# Side-chain swaps in a nanobody against a Legionella DUF1579 protein

The target is a DUF1579 domain-containing protein from Legionella.

Target sequence: MYKKTLTALFITSSLINPVFATKLFQKIITGQSTNKLIHLSNNKLATKQKNNFKSFTDFSGNWEGQCIENGETYDDTITIKNDKLSFTVDGEVFEFGALKTDANSNEKLTSFKHMSFEWDEDYSRILMSFSIAAYIHMQEFNEKFTVYGYGDGEIFLKNNRLIIRVKQQSSMDENYESECTYNKI

Starting nanobody, numbered sequentially: QVQLVESGGGLVQAGGSLRLSCAASRRTGRIKLMAWFRQAPGKEREFVAKIFSKSGSTTYGDSVKGRFTISRDNAEYLVYLQMDSLKPEDTAVYYCAAVTIKIRLGVSDAKTYWGQGTQVTVSS

Here is the predicted structure of the unmutated complex.
């Protein structure tokens, strides 16, 4: 997992090409668990009224470990802070149940991303969804690349280790599966 | 993350030939193209040739067309530059380059990796 993975999710040619955009955006925007998590998140007032609490998993900490991506292993670190309502990864803040859209553009890269993070029903796992569209200009090679992709992931604890799993598909003929396992430091 | 190792440089007489090799590191699954560039003292780096990893399509700089040939070996990310009919103006440090494109967790990442270079000297 990259330190900046959460900052590069996009909107682009998928919106311009409705056939492809419809399938991708329907998955991301309508997120099967979004309505459930929004309903559970909105129970904050009811929880105070009833004086009942549903606990949530605290992933907060500095974490160090290894990721396996398509059979290759690399070292990684990640800093997480969360409560029931928000999730911060390496300084980037996400509200659970909200779609975050970022755009980035410079002389080499124009990119649009959509990202969402949602709790599962038990508040034990964070479910993430993302899509990306990018236009990459490699000037020294006189080459341009158009890329789009989407993926899902989950974050959870197992045996006091942080696990992050991601599956991703893209127009670049690459399917990526990664799993990162971290120990708290 | 990608390391490139060039070999095959040296001294050669004008009109002669050399073959350069470039091997990419074992972390190679996302290389989209490999290329050769060169830089003579006091000059800017110049594009020489490129080859796409999947299609094998090639492109050459105007100064080397018809004399140089870029090729690859079995998708092992080993790339060659066959240099024929060498001229003194081909004297330069030759650099291998690789372009990777990755998309992970919504991050699009395009990077260029460079080798350390190998000297080619063409004497008149």
């Amino acid at each position: 997992m990259y330190k900046k993975t959460l900052t590069a999710l996009f909107i682009t040619s998928s919106l311009i090409n409705p056939v492809f955009a419809t399938k991708l955006f329907q998955k991301i925007i309508t997120g099967q668990s979004t309505n459930k998590l929004i309903h559970l998140s909105n129970n904050k007032l009811a929880t105070k009224q009833k004086n009942n609490f549903k606990s949530f998993t605290d992933f907060s900490g500095n974490w160090e470990g290894q990721c396996i991506e398509n059979g290759e292993t690399y070292d990684d670190t990640i800093t997480i802070k969360n409560d029931k309502l928000s999730f911060t990864v390496d300084g980037e803040v996400f509200e659970f149940g909200a779609l975050k859209t970022d755009a980035n553009s410079n002389e080499k890269l124009t990119s649009f991303k959509h990202m969402s993070f949602e709790w599962d029903e038990d508040y034990s796992r964070i479910l993430m969804s993302f899509s990306i569209a990018a236009y990459i200009h490699m000037q020294e090679f006189n080459e341009k690349f158009t890329v789009y992709g989407y993926g899902d992931g989950e974050i959870f604890l197992k045996n006091n280790r942080l696990i992050i799993r991601v599956k991703q598909q893209s127009s670049m003929d690459e399917n990526y599966e990664s799993e990162c396992t971290y120990n708290k430091i | 993350q990608v390391q490139l190792v060039e070999s095959g440089g040296g001294l050669v007489q004008a009109g002669g030939s050399l073959r350069l090799s470039c091997a990419a590191s074992r972390r190679t699954g996302r290389i989209k193209l490999m290329a050769w560039f060169r830089q003579a003292p006091g000059k800017e780096r110049e594009f020489v040739a490129k080859i796409f990893s999947k299609s094998g399509s090639t492109t050459y700089g105007d100064s080397v067309k018809g004399r140089f040939t870029i090729s690859r070996d079995n998708a092992e990310y080993l790339v060659y530059l066959q240099m024929d009919s060498l001229k003194p103006e081909d004297t330069a440090v030759y650099y291998c380059a690789a372009v990777t494109i990755k998309i992970r967790l919504g991050v699009s990442d395009a990077k260029t990796y460079w080798g350390q270079g190998t000297q080619v000297t063409v004497s008149s």

All structures and effects described here are predictions, and none rests on a binding measurement.

## T112A

The swap T112A, in the binder's CDR3, leaves computed binding essentially unchanged. Alanine rests against target F141 as threonine does, and binder W114 gains a contact with the same ring, so the threonine hydroxyl appears dispensable. The starting nanobody remains the template, the best design so far and the basis of the next mutant.

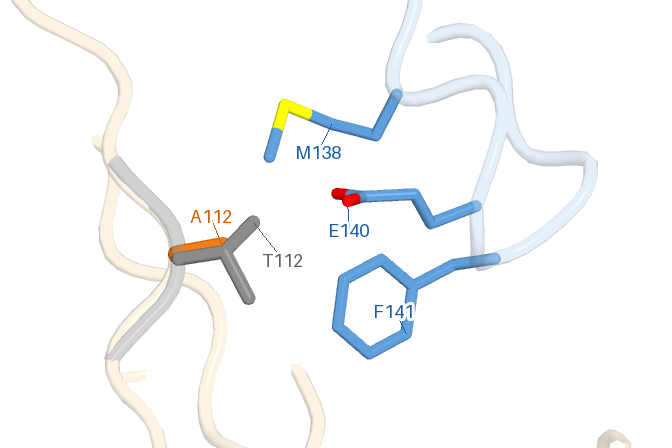
T112A beside target M138, E140 and F141, with the old side chain in gray, the new one in orange and target residues in blue. These views use one predicted model apiece and draw its polar contacts as dashes; a bond that most other predictions lack is treated as absent in the text.

## S108V

With S108V in CDR3, computed binding goes up. Serine only grazes target L109, S111, I132 and A134, whereas valine settles against target I132 and I136. A branched nonpolar side chain probably suits this largely hydrophobic patch better than a small hydroxyl does. This mutant becomes the template.

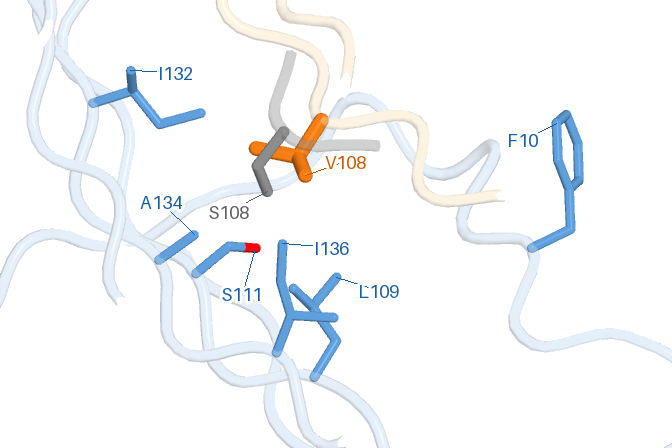
S108V among target L109, S111, I132, A134 and I136.

## K102A

The predicted effect of K102A, also in CDR3, is neutral. Neither lysine nor alanine keeps a stable contact with the target, which suggests that the long charged side chain contributes little. The template retains K102.

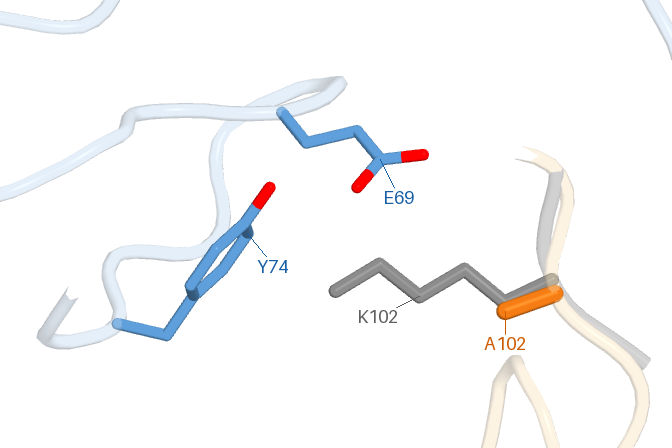
K102A with target E69 and Y74.

## R104E

R104E reverses a charge in CDR3, and the predicted effect is positive. In the template, arginine forms a salt bridge with target D76. Glutamate pairs instead with target K27 and lies against Y176, while binder I103 and L105 gain contacts with target S170 and Y176, respectively. These gains seem to outweigh the cost of placing a negative charge near target E69. The swap is carried forward.

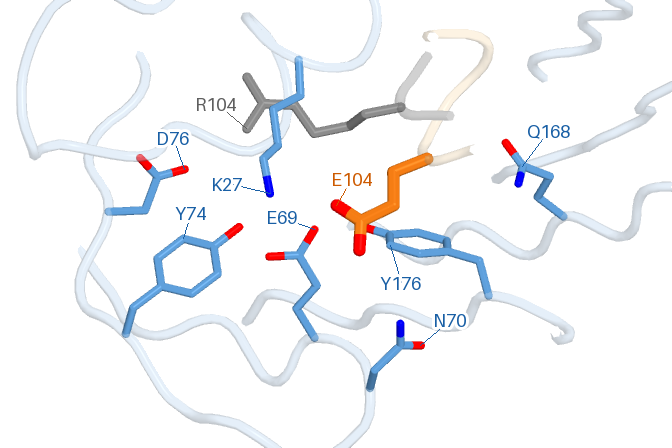
R104E with target K27, E69, D76 and Y176.

## F52L/L105F

Computed binding rises for the double mutant F52L/L105F. In CDR2, the smaller leucine at position 52 stays against target E143 but loses F145, and nearby binder K50 gains a hydrogen bond to the backbone of target N142.

In CDR3, phenylalanine at position 105 keeps leucine's contacts with target I28, V166 and Y176 and its backbone hydrogen bond to Q168. It gives up target K27 and a backbone bond to K113, but reaches L24, F25, M115, M128 and F130. Fuller occupation of this hydrophobic pocket is a plausible source of the gain, although neither swap is tested alone. Both enter the template.

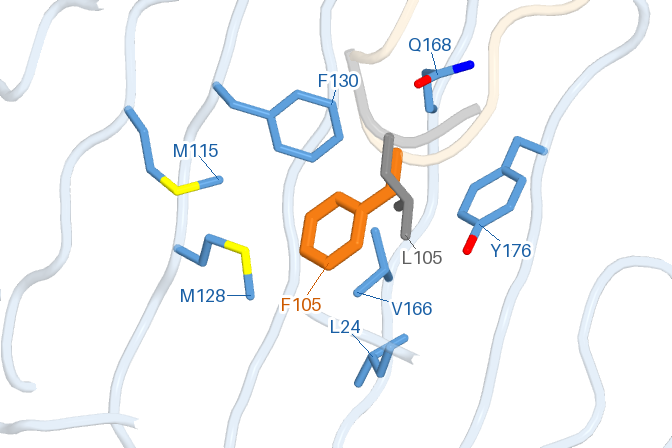
L105F among target L24, M115, M128, F130, V166, Q168 and Y176.

## L33K

L33K in CDR1 sends computed binding sharply down. Leucine lies across target F141, E143 and F145. Lysine keeps F141 and forms a salt bridge with E143, but both it and binder K32 lose touch with F145. Binder R30 also loses its salt bridge to target D173. The new charge pair appears to be a poor exchange for nonpolar packing beside two aromatic rings, and the template keeps L33.

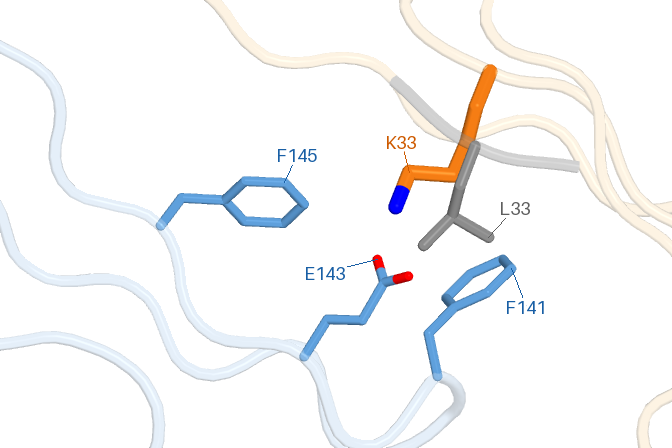
L33K with target F141, E143 and F145.

## G29D

The CDR1 swap G29D has a negative predicted effect. Glycine makes only glancing contact with target E174, and aspartate finds no lasting partner. Elsewhere, binder F105 loses target M115. Repulsion from E174 is possible, but the loop may simply need the backbone freedom of glycine. The swap is dropped.

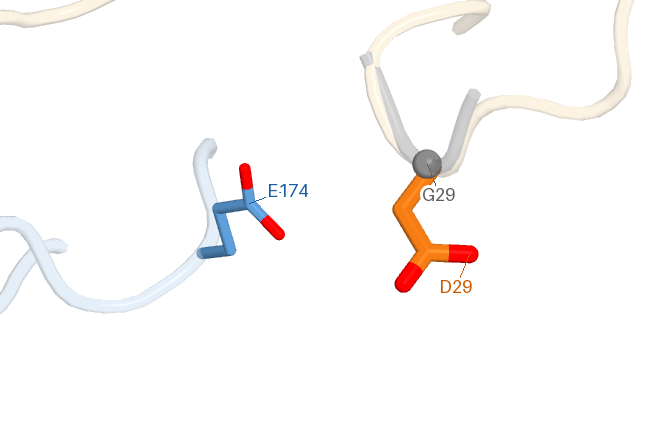
G29D with target E174.

## R30I/L33F

For R30I/L33F, both in CDR1, computed binding falls steeply. Isoleucine touches target E174 but cannot replace arginine's salt bridge to D173, which pairs with binder K54 instead. Phenylalanine at position 33 meets the same target residues as leucine. Binder L52 loses target E143 and binder I103 loses D173, although binder F105 adds packing against target Q168 and S178. This mutant alone cannot apportion the loss between the swaps, and neither is kept.

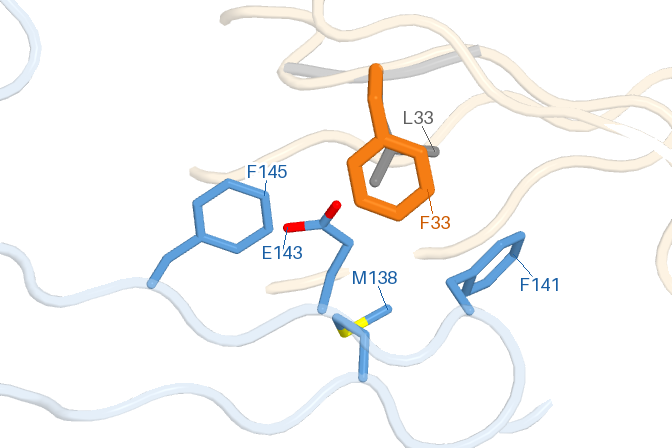
The L33F swap of R30I/L33F, with target M138, F141, E143 and F145.

## F105Y

Adding a hydroxyl to the CDR3 ring through F105Y lowers computed binding. Tyrosine hydrogen-bonds to target S178, regains the backbone bond to K113 and touches K27 and E69. However, it leaves target F25, M115, M128 and F130. The polar group probably draws the ring out of the most hydrophobic part of the pocket, at a cost the added bonds do not repay. F105 stays in the template.

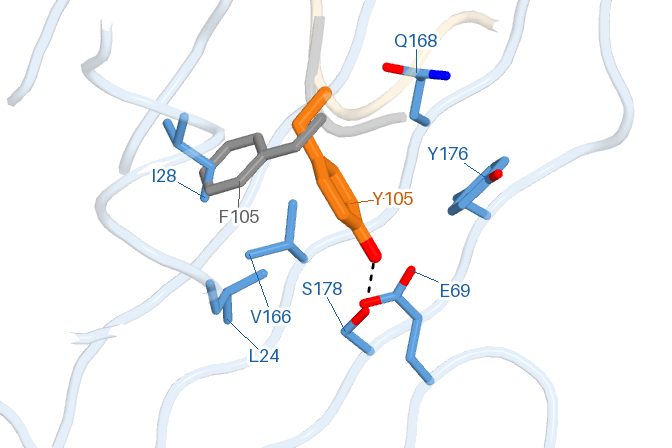
F105Y with target L24, I28, E69, V166, Q168, Y176 and S178.

## K50L

The predicted effect of K50L in CDR2 is strongly negative. Lysine forms a salt bridge with target E143 and hydrogen bonds to the backbone of F141 and N142. Leucine can make none of these and merely leans on F141. The nanobody shifts, with its R30 moving from target D173 to E174 and its K32 losing a hydrogen bond to the target M172 backbone. K50 thus appears to anchor the pose, and it is retained.

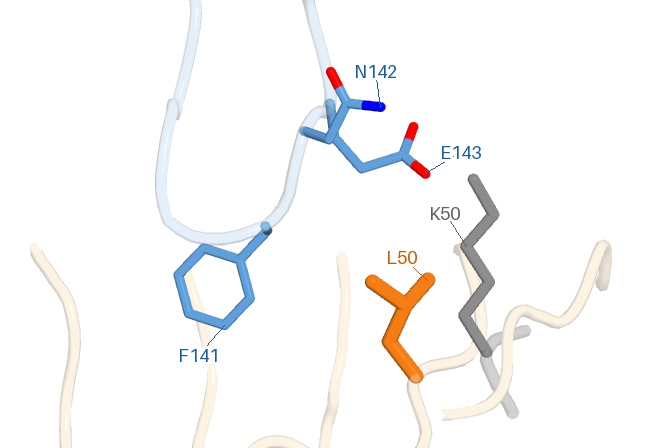
K50L with target F141, N142 and E143.

## K102R

K102R preserves a positive charge in CDR3, and computed binding goes down. Both side chains only brush target D173, so the local contacts do not explain the result. Binder F105 loses target M115, which may reflect an indirect effect on the loop. The template is unchanged.

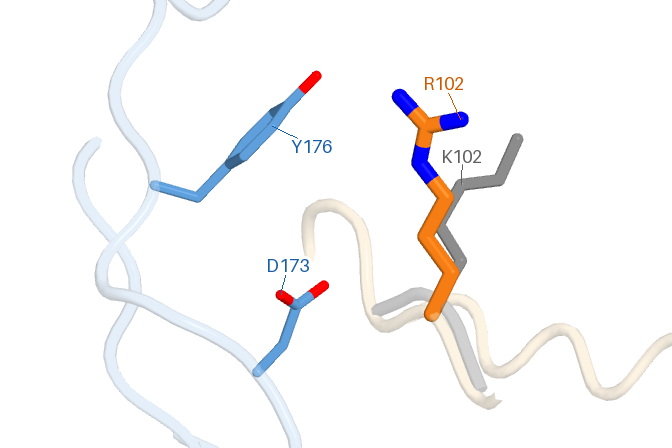
K102R with target D173 and Y176.

## G29Y

With G29Y in CDR1, the predicted effect is negative. Tyrosine rests against target E174, which glycine hardly reaches. In CDR3, however, I103 loses its packing against target D173, and F105 trades target M115 and M128 for S178. Together with G29D, this suggests that a side chain here disturbs the fit elsewhere. Glycine is kept.

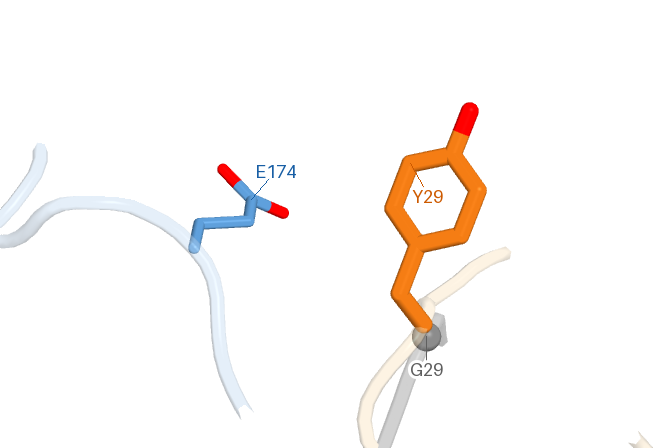
G29Y with target E174.

## L33M

Computed binding drops markedly with L33M. Methionine touches target F141, E143 and F145 just as leucine does, while binder F105 exchanges target M115 and M128 for E69 and S178. The unchanged local partners do not account for so large a loss, but leucine's branched shape may seat CDR1 better than a flexible chain can. The mutant is set aside.

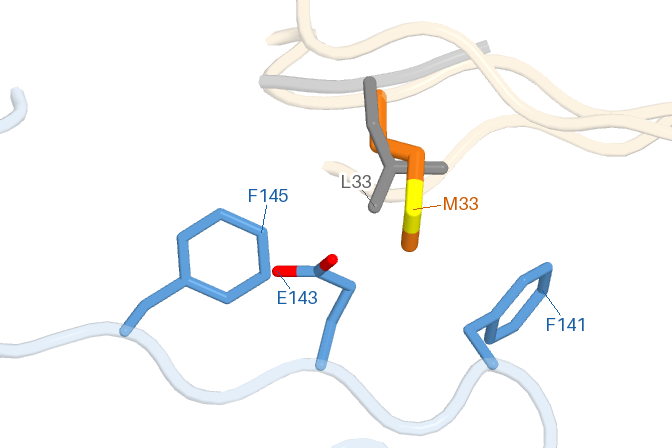
L33M with target F141, E143 and F145.

## I103L

I103L moves a side-chain branch point in CDR3, and computed binding declines. Leucine keeps target V147, S170 and the backbone bond to Q168, and adds packing against I132 and Q168. It loses target M172 and D173, including the backbone bond to D173. The binder also repositions, with F105 leaving target M115 and M128 and binder A110 leaving target I136. Isoleucine's shape probably helps hold the loop in place, and the template keeps it.

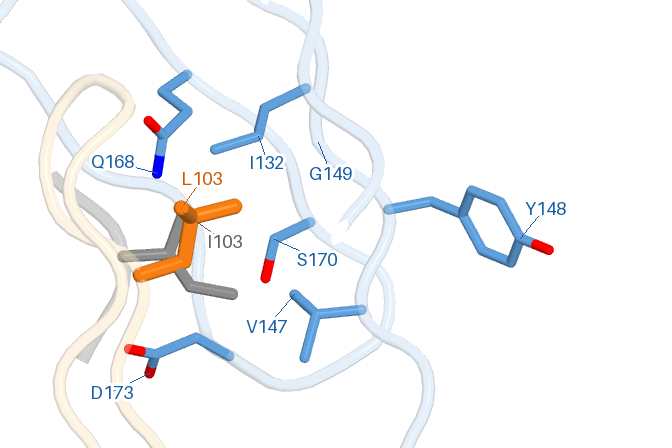
I103L with target I132, V147, Q168, S170 and D173.

## L33F/L52R

The pair L33F/L52R, spanning CDR1 and CDR2, has a negative predicted effect. Phenylalanine retains leucine's contacts with target F141, E143 and F145, and arginine at position 52 replaces simple packing against E143 with a salt bridge. Binder F105 loses target M115. The complementary charge is evidently not enough to make the pair favorable, and neither swap is adopted.

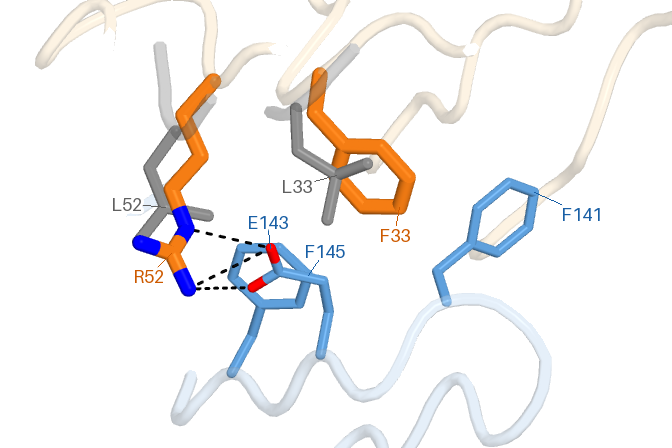
L33F/L52R with target F141, E143 and F145.

## L33F

On its own, L33F takes computed binding far down. The ring still meets target F141, E143 and F145, but binder R30 switches from target D173 to E174, and binder K32 loses its bond to the target M172 backbone. The extra bulk probably displaces CDR1, and the swap is rejected. L33F could therefore explain the R30I/L33F result without any harm from R30I. The milder loss with L33F/L52R suggests that R52 partly compensates in that setting.

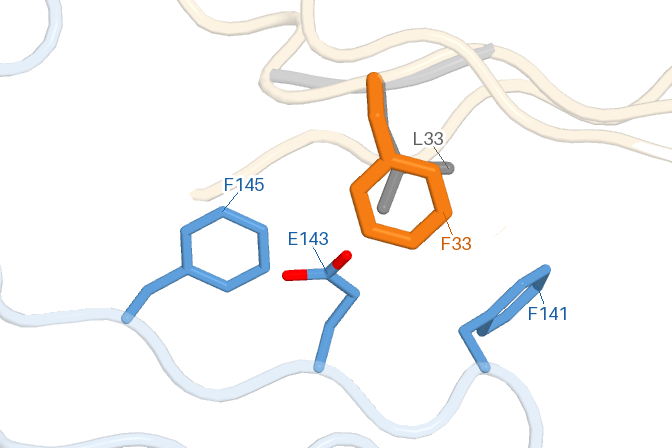
L33F with target F141, E143 and F145.

## Final design: F52L/R104E/L105F/S108V

The best design carries F52L/R104E/L105F/S108V. Its computed binding is far above that of the starting nanobody, and its interface is predicted with confidence.

Final sequence: QVQLVESGGGLVQAGGSLRLSCAASRRTGRIKLMAWFRQAPGKEREFVAKILSKSGSTTYGDSVKGRFTISRDNAEYLVYLQMDSLKPEDTAVYYCAAVTIKIEFGVVDAKTYWGQGTQVTVSS

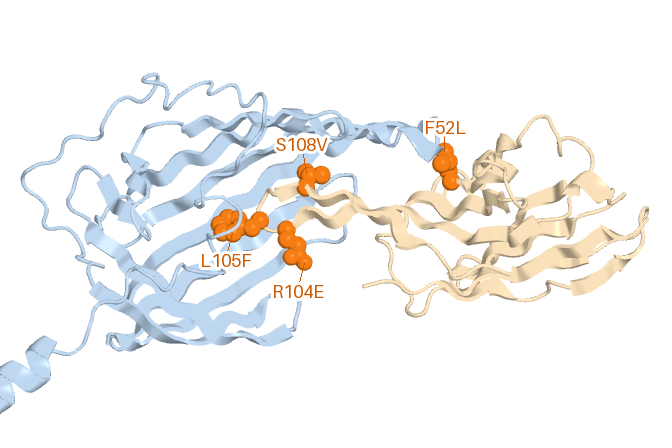
The final complex, with the target in pale blue, the binder in pale orange and the side chains changed by F52L/R104E/L105F/S108V as orange spheres.

## What the target wants from a binder

The predictions favor a CDR3 that lays well-fitted nonpolar side chains on the target's strands. Phenylalanine at binder position 105 fills the pocket lined by target M115, M128, F130 and V166. Isoleucine at 103 covers target V147 and M172, valine at 108 covers target I136, and the loop backbone hydrogen-bonds to target Q168. Glutamate is preferred to arginine at binder position 104, where it lies against target Y176, although its salt bridge to K27 is absent from the final model.

A second patch centers on target F141, E143 and F145. Here the models favor leucine at binder position 33 and lysine at 50, with binder A35, F37, A97 and V99 surrounding the F141 ring. Binder positions 102 and 112 each tolerate alanine.

The predictions argue against lysine, methionine or phenylalanine at binder position 33, leucine at 50 or 103, tyrosine at 105, arginine at 102, and aspartate or tyrosine in place of G29. Even conservative swaps can lower computed binding, and an added salt bridge or hydrogen bond does not appear to make up for lost hydrophobic packing.